# Side-chain substitutions in a minibinder against ribonuclease VapC

A largely helical surface that mixes acidic, basic and nonpolar side chains poses a matching problem: a partner must cover the greasy parts while accommodating the charges beside them. Here that surface belongs to ribonuclease VapC from Actinomycetes, and the partner is a 63-residue minibinder with two helices.

Target sequence: MTYLLDTNVLSETRKRNADPGVREWMSGTPLTAVHLSALTIGEVGRGITKVRTRGDGRQADVFAEWLDNVVETYADRIAPVTVDVARAWADQDLATRGSAVDQLIAATAKVHGWTVITRNTKDFEHTGVAVINPFTG

Starting binder: DEDEEDYIYWLLKQLWILRKQLEKYYEKVKKNPGDEEAKEEIKMILKEMKMVMKALIKALKRL

A model of the two together, with the target as the first chain:
Amino acid sequence: MTYLLDTNVLSETRKRNADPGVREWMSGTPLTAVHLSALTIGEVGRGITKVRTRGDGRQADVFAEWLDNVVETYADRIAPVTVDVARAWADQDLATRGSAVDQLIAATAKVHGWTVITRNTKDFEHTGVAVINPFTG
Amino acid sequence: DEDEEDYIYWLLKQLWILRKQLEKYYEKVKKNPGDEEAKEEIKMILKEMKMVMKALIKALKRL
């Protein structure tokens, strides 16, 4: 079984006091089965830009180094937004509640037959993809 | 710096996870030397441990 993390799940893994369910799920899941969207890399990068812009350059540098390690670690397990993904997105039920990024993450998972790992399962309703919430709290 | 400490802690957690997964797949290969999927997991785990260790050394040198 193959998985796609949403941005919130990835960010949770960085926390010192990360949710125990997220921690356990990551520990028990084969490394080769876990993917990220290029959009998640972008969302985290946007957050780093915000931290830097407000004058917290040292904090931004630490987060940037973390993100660089994530990118290097996942390598070819970072899925691009392809034409097939864009077409799958166009075909989604218009009742979908998630943001455009959530919709594109769902479309990525749909194209590949992956399960989305997310805290916010409601955001993926009507997308036609399988979802798992690993959070316990 | 709390954010630097969180990053170092994250790297240590990755090494702990990778070690546990390495033990799991090593045992699988021991029981079935023909398990090519388990061997591929071992190769990926070792590659990631190397990258995490490099990042950890760099981060600890900043202390």

All structures and binding outcomes below are computational estimates, and none has been measured. Each mutant is made from the best design so far and ranked against it. Substitutions are always in the binder.

## 1. Position 11

L to F at position 11 changes the first helix. L11 has no assignable contacts, because the starting design cannot be placed reliably on the target. The mutant ranks worse and is dropped. Its placement is also uncertain, leaving no structural explanation.

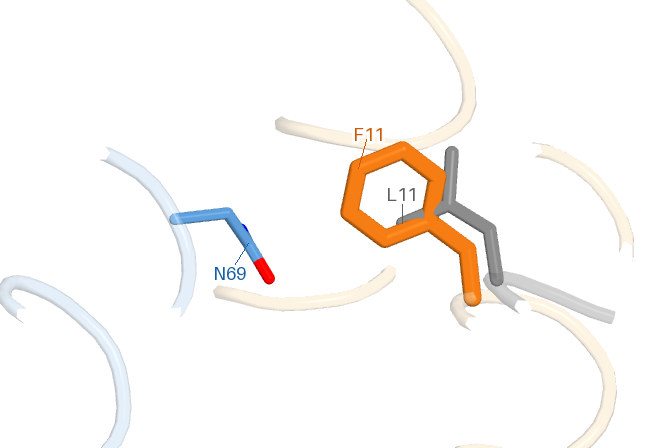
L to F at position 11 near target N69, with the old side chain gray, the new one orange and target residues blue. Only one of the repeated predictions is pictured each time, with dashes for its possible hydrogen bonds; the description keeps to bonds found in a majority of the models.

## 2. Position 48

E to D at position 48 shortens an acid in the second helix, whose partners are still undefined. The ranking is about the same, so E48 stays. In the mutant, D48 lies against target T73 and forms a salt bridge with target R77, without evident gain.

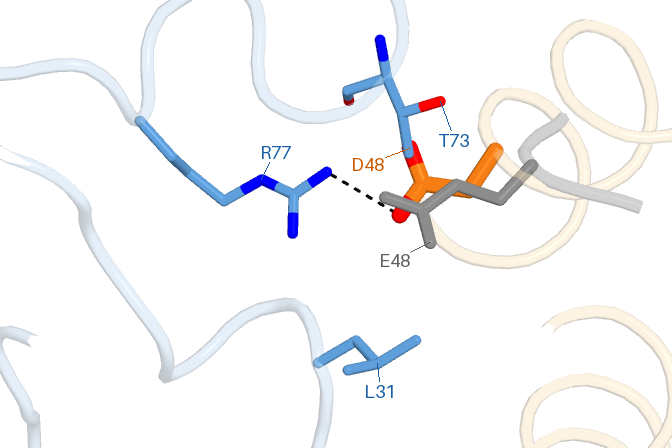
E to D at position 48, with target L31, T73 and R77.

## 3. Position 5

E to H at position 5 removes a negative charge near the N terminus, where no contacts can yet be assigned. The ranking barely moves, and E5 remains. The binder still lacks a dependable binding mode.

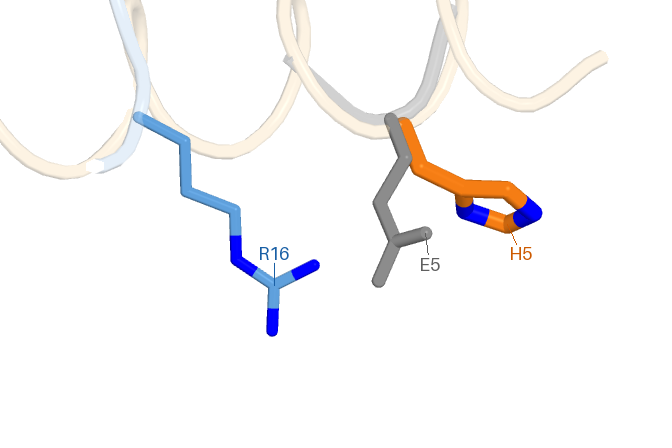
E to H at position 5, beside target R16.

## 4. Position 51

M to V at position 51 replaces a long, flexible side chain of the second helix with no established partner. This mutant ranks better and is carried forward. The binder now has a credible placement, with V51 against target E72. A compact side chain may let the helix approach more closely.

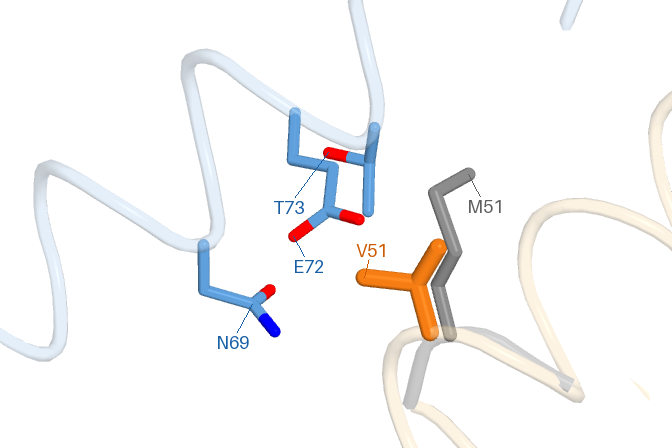
M to V at position 51, with target N69, E72 and T73.

## 5. Positions 4, 6, 13 and 41

This mutant combines E to D at position 4, D to K at position 6, K to R at position 13 and E to N at position 41. Binder E4 and D6 graze target V62 and R16, respectively, and K13 hydrogen-bonds to the backbone of target T13 and K15. Binder E41 lies against target P30, L31 and T32, hydrogen-bonding to the latter two.

The combination ranks far worse and is discarded. The binding mode becomes uncertain again. Lost E41 hydrogen bonds or a lysine near target R16 could be responsible, but the effects cannot be separated.

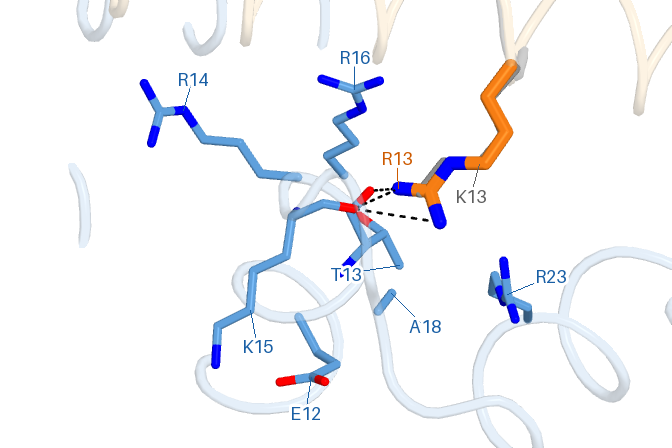
K to R at position 13, with target residues including T13, K15, R16 and R23.

## 6. Position 10

W to Y at position 10 shrinks an aromatic residue that contacts target R14, W66, N69 and V70 and hydrogen-bonds to the target T13 backbone. Tyrosine ranks better and is kept. It rests against target T13, R14 and W66, without that hydrogen bond. The smaller ring may fit more comfortably, although the contacts alone do not explain the gain.

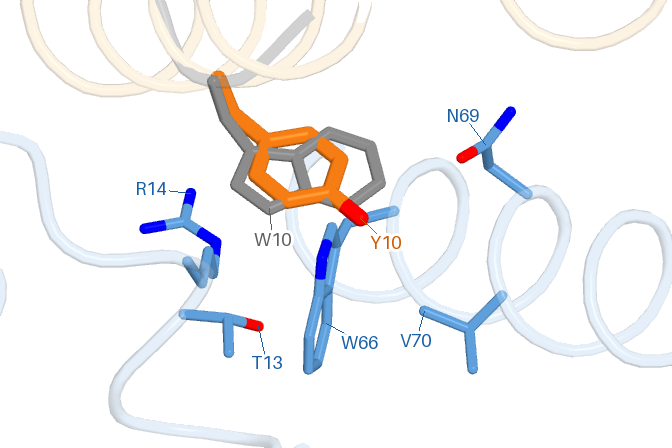
W to Y at position 10, with target T13, R14, W66, N69 and V70.

## 7. Position 13

K to R at position 13 now comes alone, replacing the lysine that bonds to the backbone of target T13 and K15. It ranks better and is adopted. Binder R13 preserves those bonds, reaches the target R16 backbone and lies against target R23. The guanidinium group's extra hydrogen-bond donors probably outweigh the nearby like charge, suggesting that other substitutions caused the decline in mutant 5.

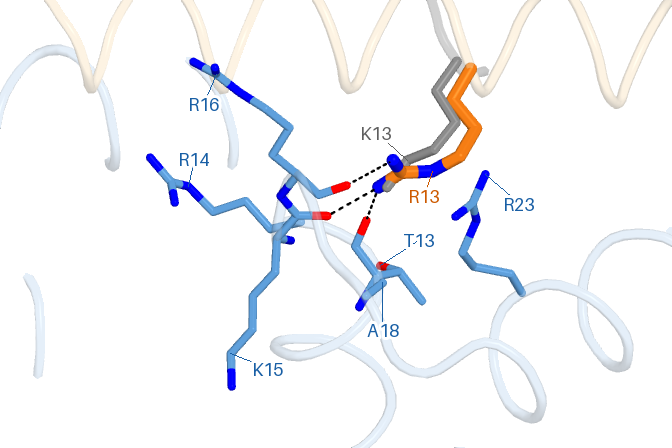
K to R at position 13, with target T13, R14, K15, R16 and R23.

## 8. Position 2

E to D at position 2 shortens a residue that only brushes target R16. The rank is essentially unchanged, and E2 stays. D2 has no persistent partner, and binder E5 stops packing against target R16; neither contact appears to matter much.

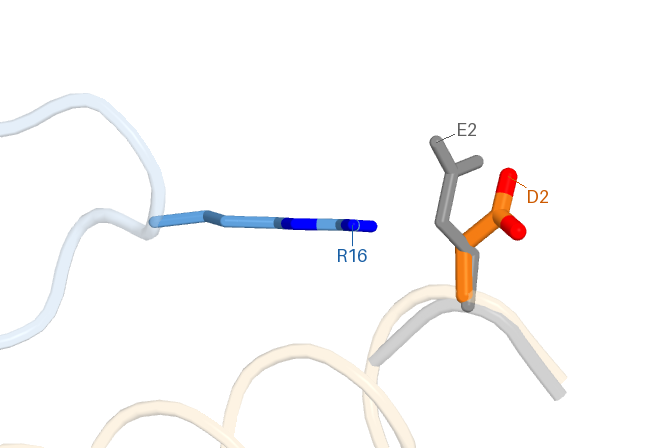
E to D at position 2, near target R16.

## 9. Position 48

E to F at position 48 replaces an acid that touches target L31 and T73 and forms a salt bridge with target R77. The result ranks worse and is set aside. F48 contacts the same residues, but its packing apparently cannot make up for the lost charge pair.

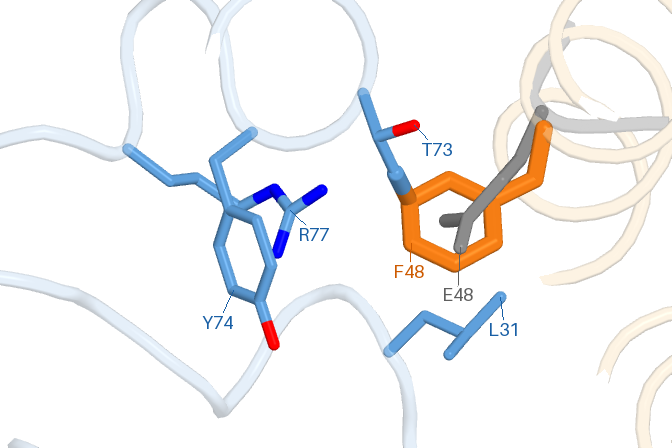
E to F at position 48, with target L31, T73, Y74 and R77.

## 10. Position 55

A to F at position 55 enlarges a second-helix residue that scarcely reaches target N69. The mutant ranks better and becomes the best design so far. F55 spreads over target E65, D68, N69 and E72. Binder K54 gains a salt bridge with target E72 and binder K58 meets target E65, while binder Y25 leaves target P30. The ring probably fills a gap, since even polar side chains offer carbon surfaces to pack against.

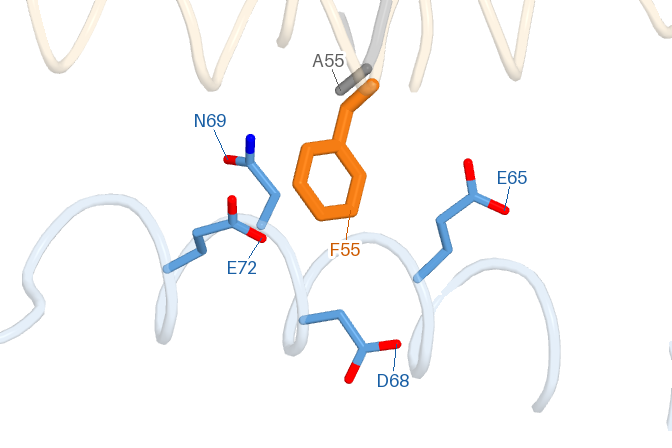
A to F at position 55, with target E65, D68, N69 and E72.

## 11. Position 3

D to Y at position 3 replaces a residue that hydrogen-bonds to target Q59 and touches target V62. The two designs rank about equally, so D3 is retained. Y3 reproduces those interactions, and binder Q21 gains contact with target L31. Either side chain seems adequate here.

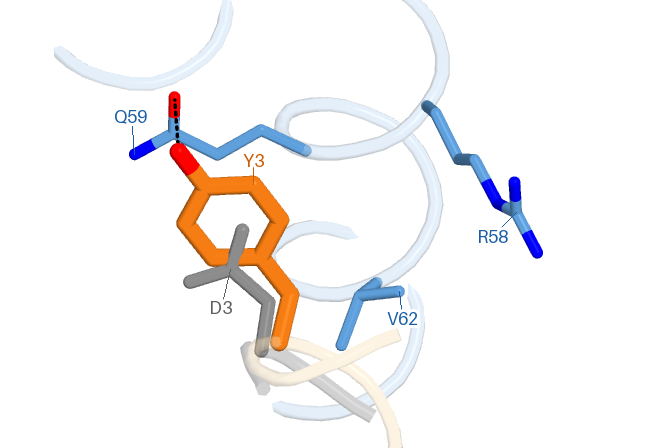
D to Y at position 3, with target R58, Q59 and V62.

## 12. Position 48

E to V at position 48 changes the glutamate that pairs with target R77 and lies against target L31 and T73. This ranks far worse and is rejected. The binder shifts to another placement, with V48 against target L31 and T32. As with phenylalanine, losing the salt bridge is the likely cost.

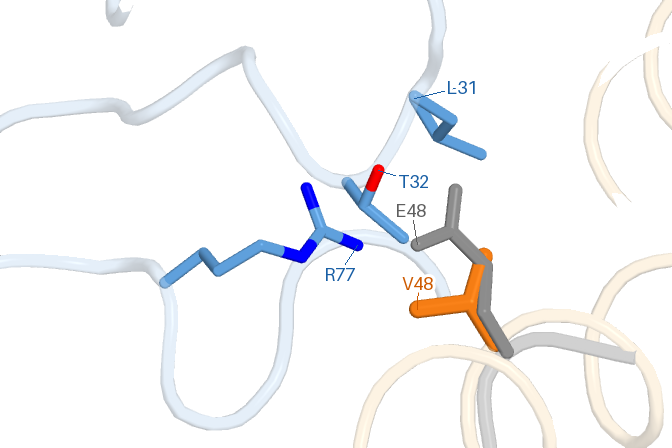
E to V at position 48, with target L31, T32 and R77 and the old binder superimposed on the new placement.

## 13. Positions 44 and 48

M to E at position 44 accompanies E to V at position 48. Binder M44 rests on target L31 and T32, while binder E48 supplies the salt bridge to target R77.

The pair ranks better, and both are kept. E44 preserves the methionine's contacts and takes over the bridge, despite nearby target D76. V48 packs against target L31 and T73, and binder V51 also reaches T73, though binder E41 stops packing against L31. Since valine alone ranks far worse, E44 evidently compensates, probably by supplying the acid from one helical turn away.

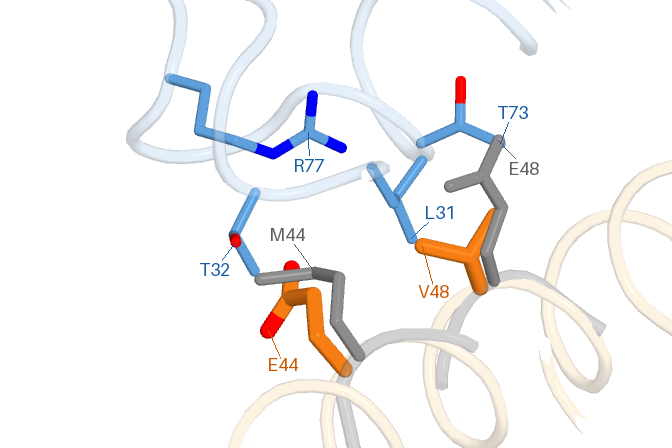
M to E at position 44 and E to V at position 48, with target L31, T32, T73 and R77.

## 14. Positions 4 and 10

E to S at position 4 comes with Y to R at position 10. Binder E4 grazes target V62, and Y10 sits against target T13, R14 and W66.

The mutant ranks far worse, and neither substitution is kept. S4 has no lasting contact, and R10 gives up the ring's packing while bringing positive charge near target R14. Binder D3 loses packing, and binder E5 loses its salt bridge to target R16. Position 10 is the likelier cause, though it is not isolated.

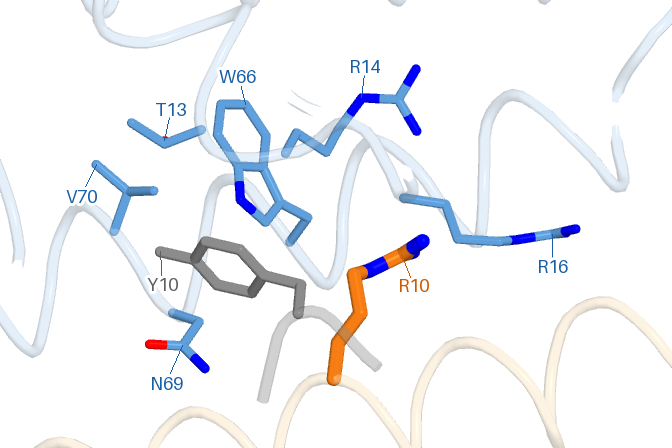
Y to R at position 10, with target residues including T13, R14 and W66.

## 15. Positions 44 and 59

E to I at position 44 is paired with A to V at position 59. Binder E44 bridges to target R77 and contacts target L31 and T32; A59 just reaches target E65.

Together they rank far worse and are discarded. The binder repositions, leaving I44 skimming target T32 and V59 without a steady partner. The missing acid is a plausible cause, but V59 may contribute.

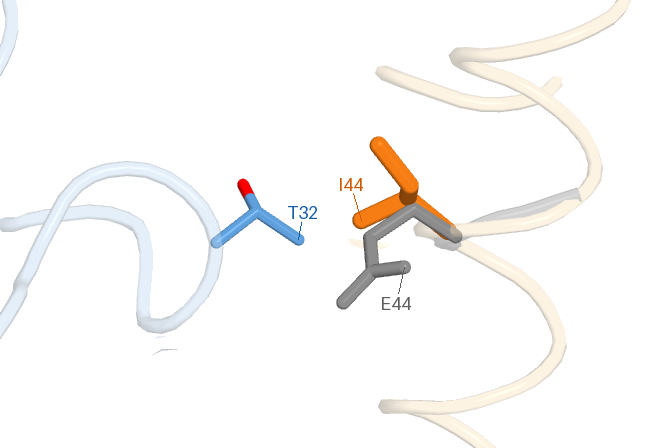
E to I at position 44, near target T32, with the old binder superimposed on the new placement.

## 16. Position 9

Y to E at position 9 replaces a ring lying against target R16. No clear difference in rank follows, and Y9 stays. E9 forms a salt bridge with that arginine, and other contacts rearrange modestly. Charge pairing and aromatic packing seem roughly interchangeable here.

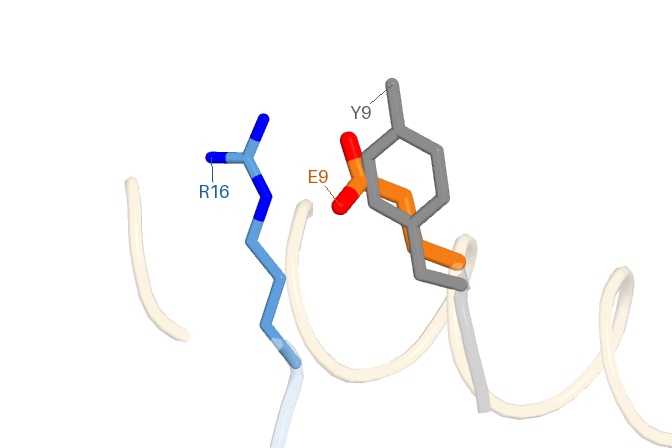
Y to E at position 9, beside target R16.

## 17. Position 44

E to Q at position 44 neutralizes the partner of target R77, which also touches target L31 and T32, with little change in size. The mutant ranks far worse, so E44 remains. The binder settles elsewhere, with Q44 only brushing target T32 and D76. This points to the negative charge itself as important once position 48 is valine.

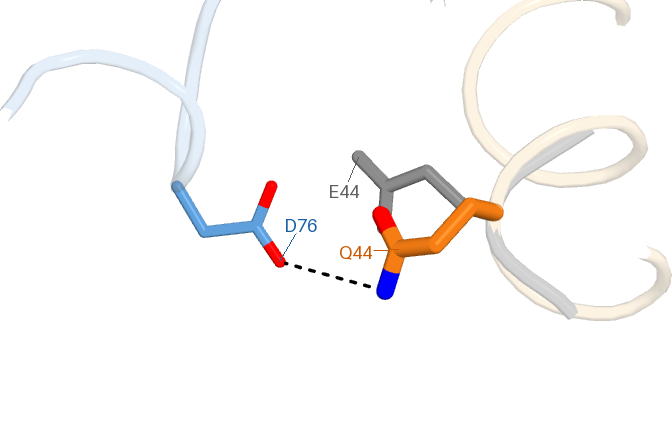
E to Q at position 44, near target D76, with the old binder superimposed on the new placement.

## 18. Positions 11, 36, 40 and 47

This mutant carries L to N at position 11, E to Q at position 36, E to A at position 40 and K to R at position 47. Binder L11 grazes target N69, and the others have no consistent target contacts.

It ranks better, and all four are adopted. N11 hydrogen-bonds to target N69, as binder Y7 now does too. R47 bonds to the backbone of target E72 and T73, despite the like charge of target R77. A40 brushes target T32, and Q36 stays unengaged. The new hydrogen bonds plausibly explain the gain, but no single substitution can be credited.

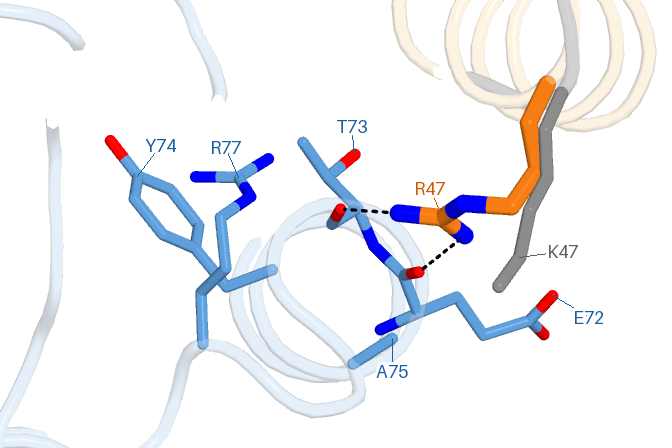
K to R at position 47, with target residues including E72, T73 and R77.

## 19. Position 5

E to I at position 5 replaces an acid that lies against target R16 and forms a salt bridge with it. The ranking is little changed, and E5 is retained. I5 makes no steady contact, so this bridge appears dispensable, perhaps because binder D6 and Y9 also engage that arginine.

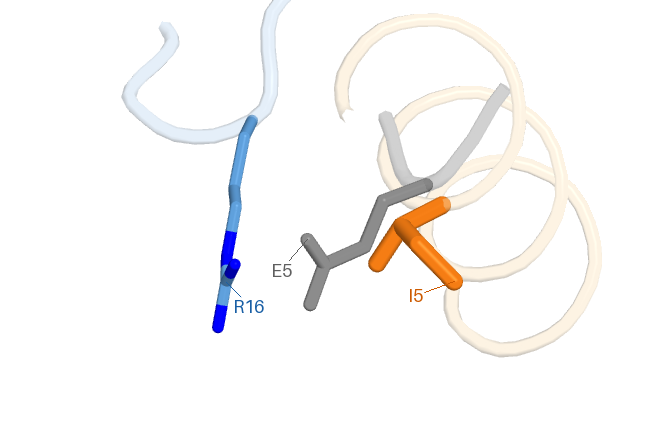
E to I at position 5, near target R16.

## What the predictions favor

The best design overall is mutant 18, which ranks far better than the start and has a confidently predicted interface.

Final binder: DEDEEDYIYYNLRQLWILRKQLEKYYEKVKKNPGDQEAKAEIKEILRVMKVVMKFLIKALKRL

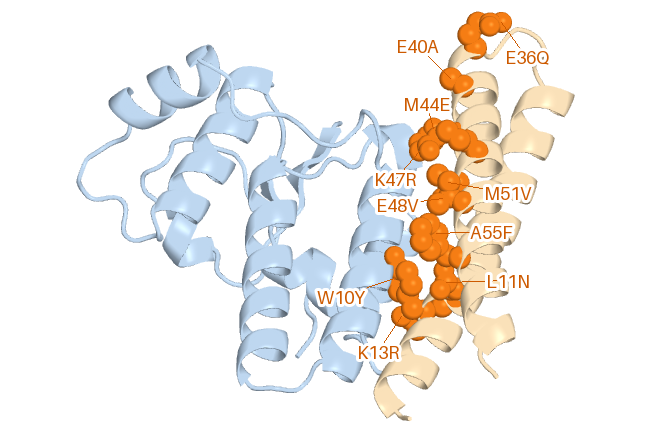
The final complex, with the target pale blue, the binder pale orange and side chains that differ from the start as orange spheres.

On the first helix, the predictions favor tyrosine at position 10, against target R14 and W66, and arginine at position 13, bonding to the target backbone. On the second, they favor valine at position 51 and phenylalanine at position 55, along the target helix bearing E65 to E72. Above all, they favor an acid facing target R77, best supplied by E44 with V48 beside target L31 and T73.

Binder N11, R47 and E41 add hydrogen bonds, although their separate contributions are unresolved. Positions 2, 3, 5 and 9 tolerate the substitutions tried. The predictions argue against phenylalanine at position 11, probably against positive charge at position 10, and most consistently against leaving target R77 without an acidic partner.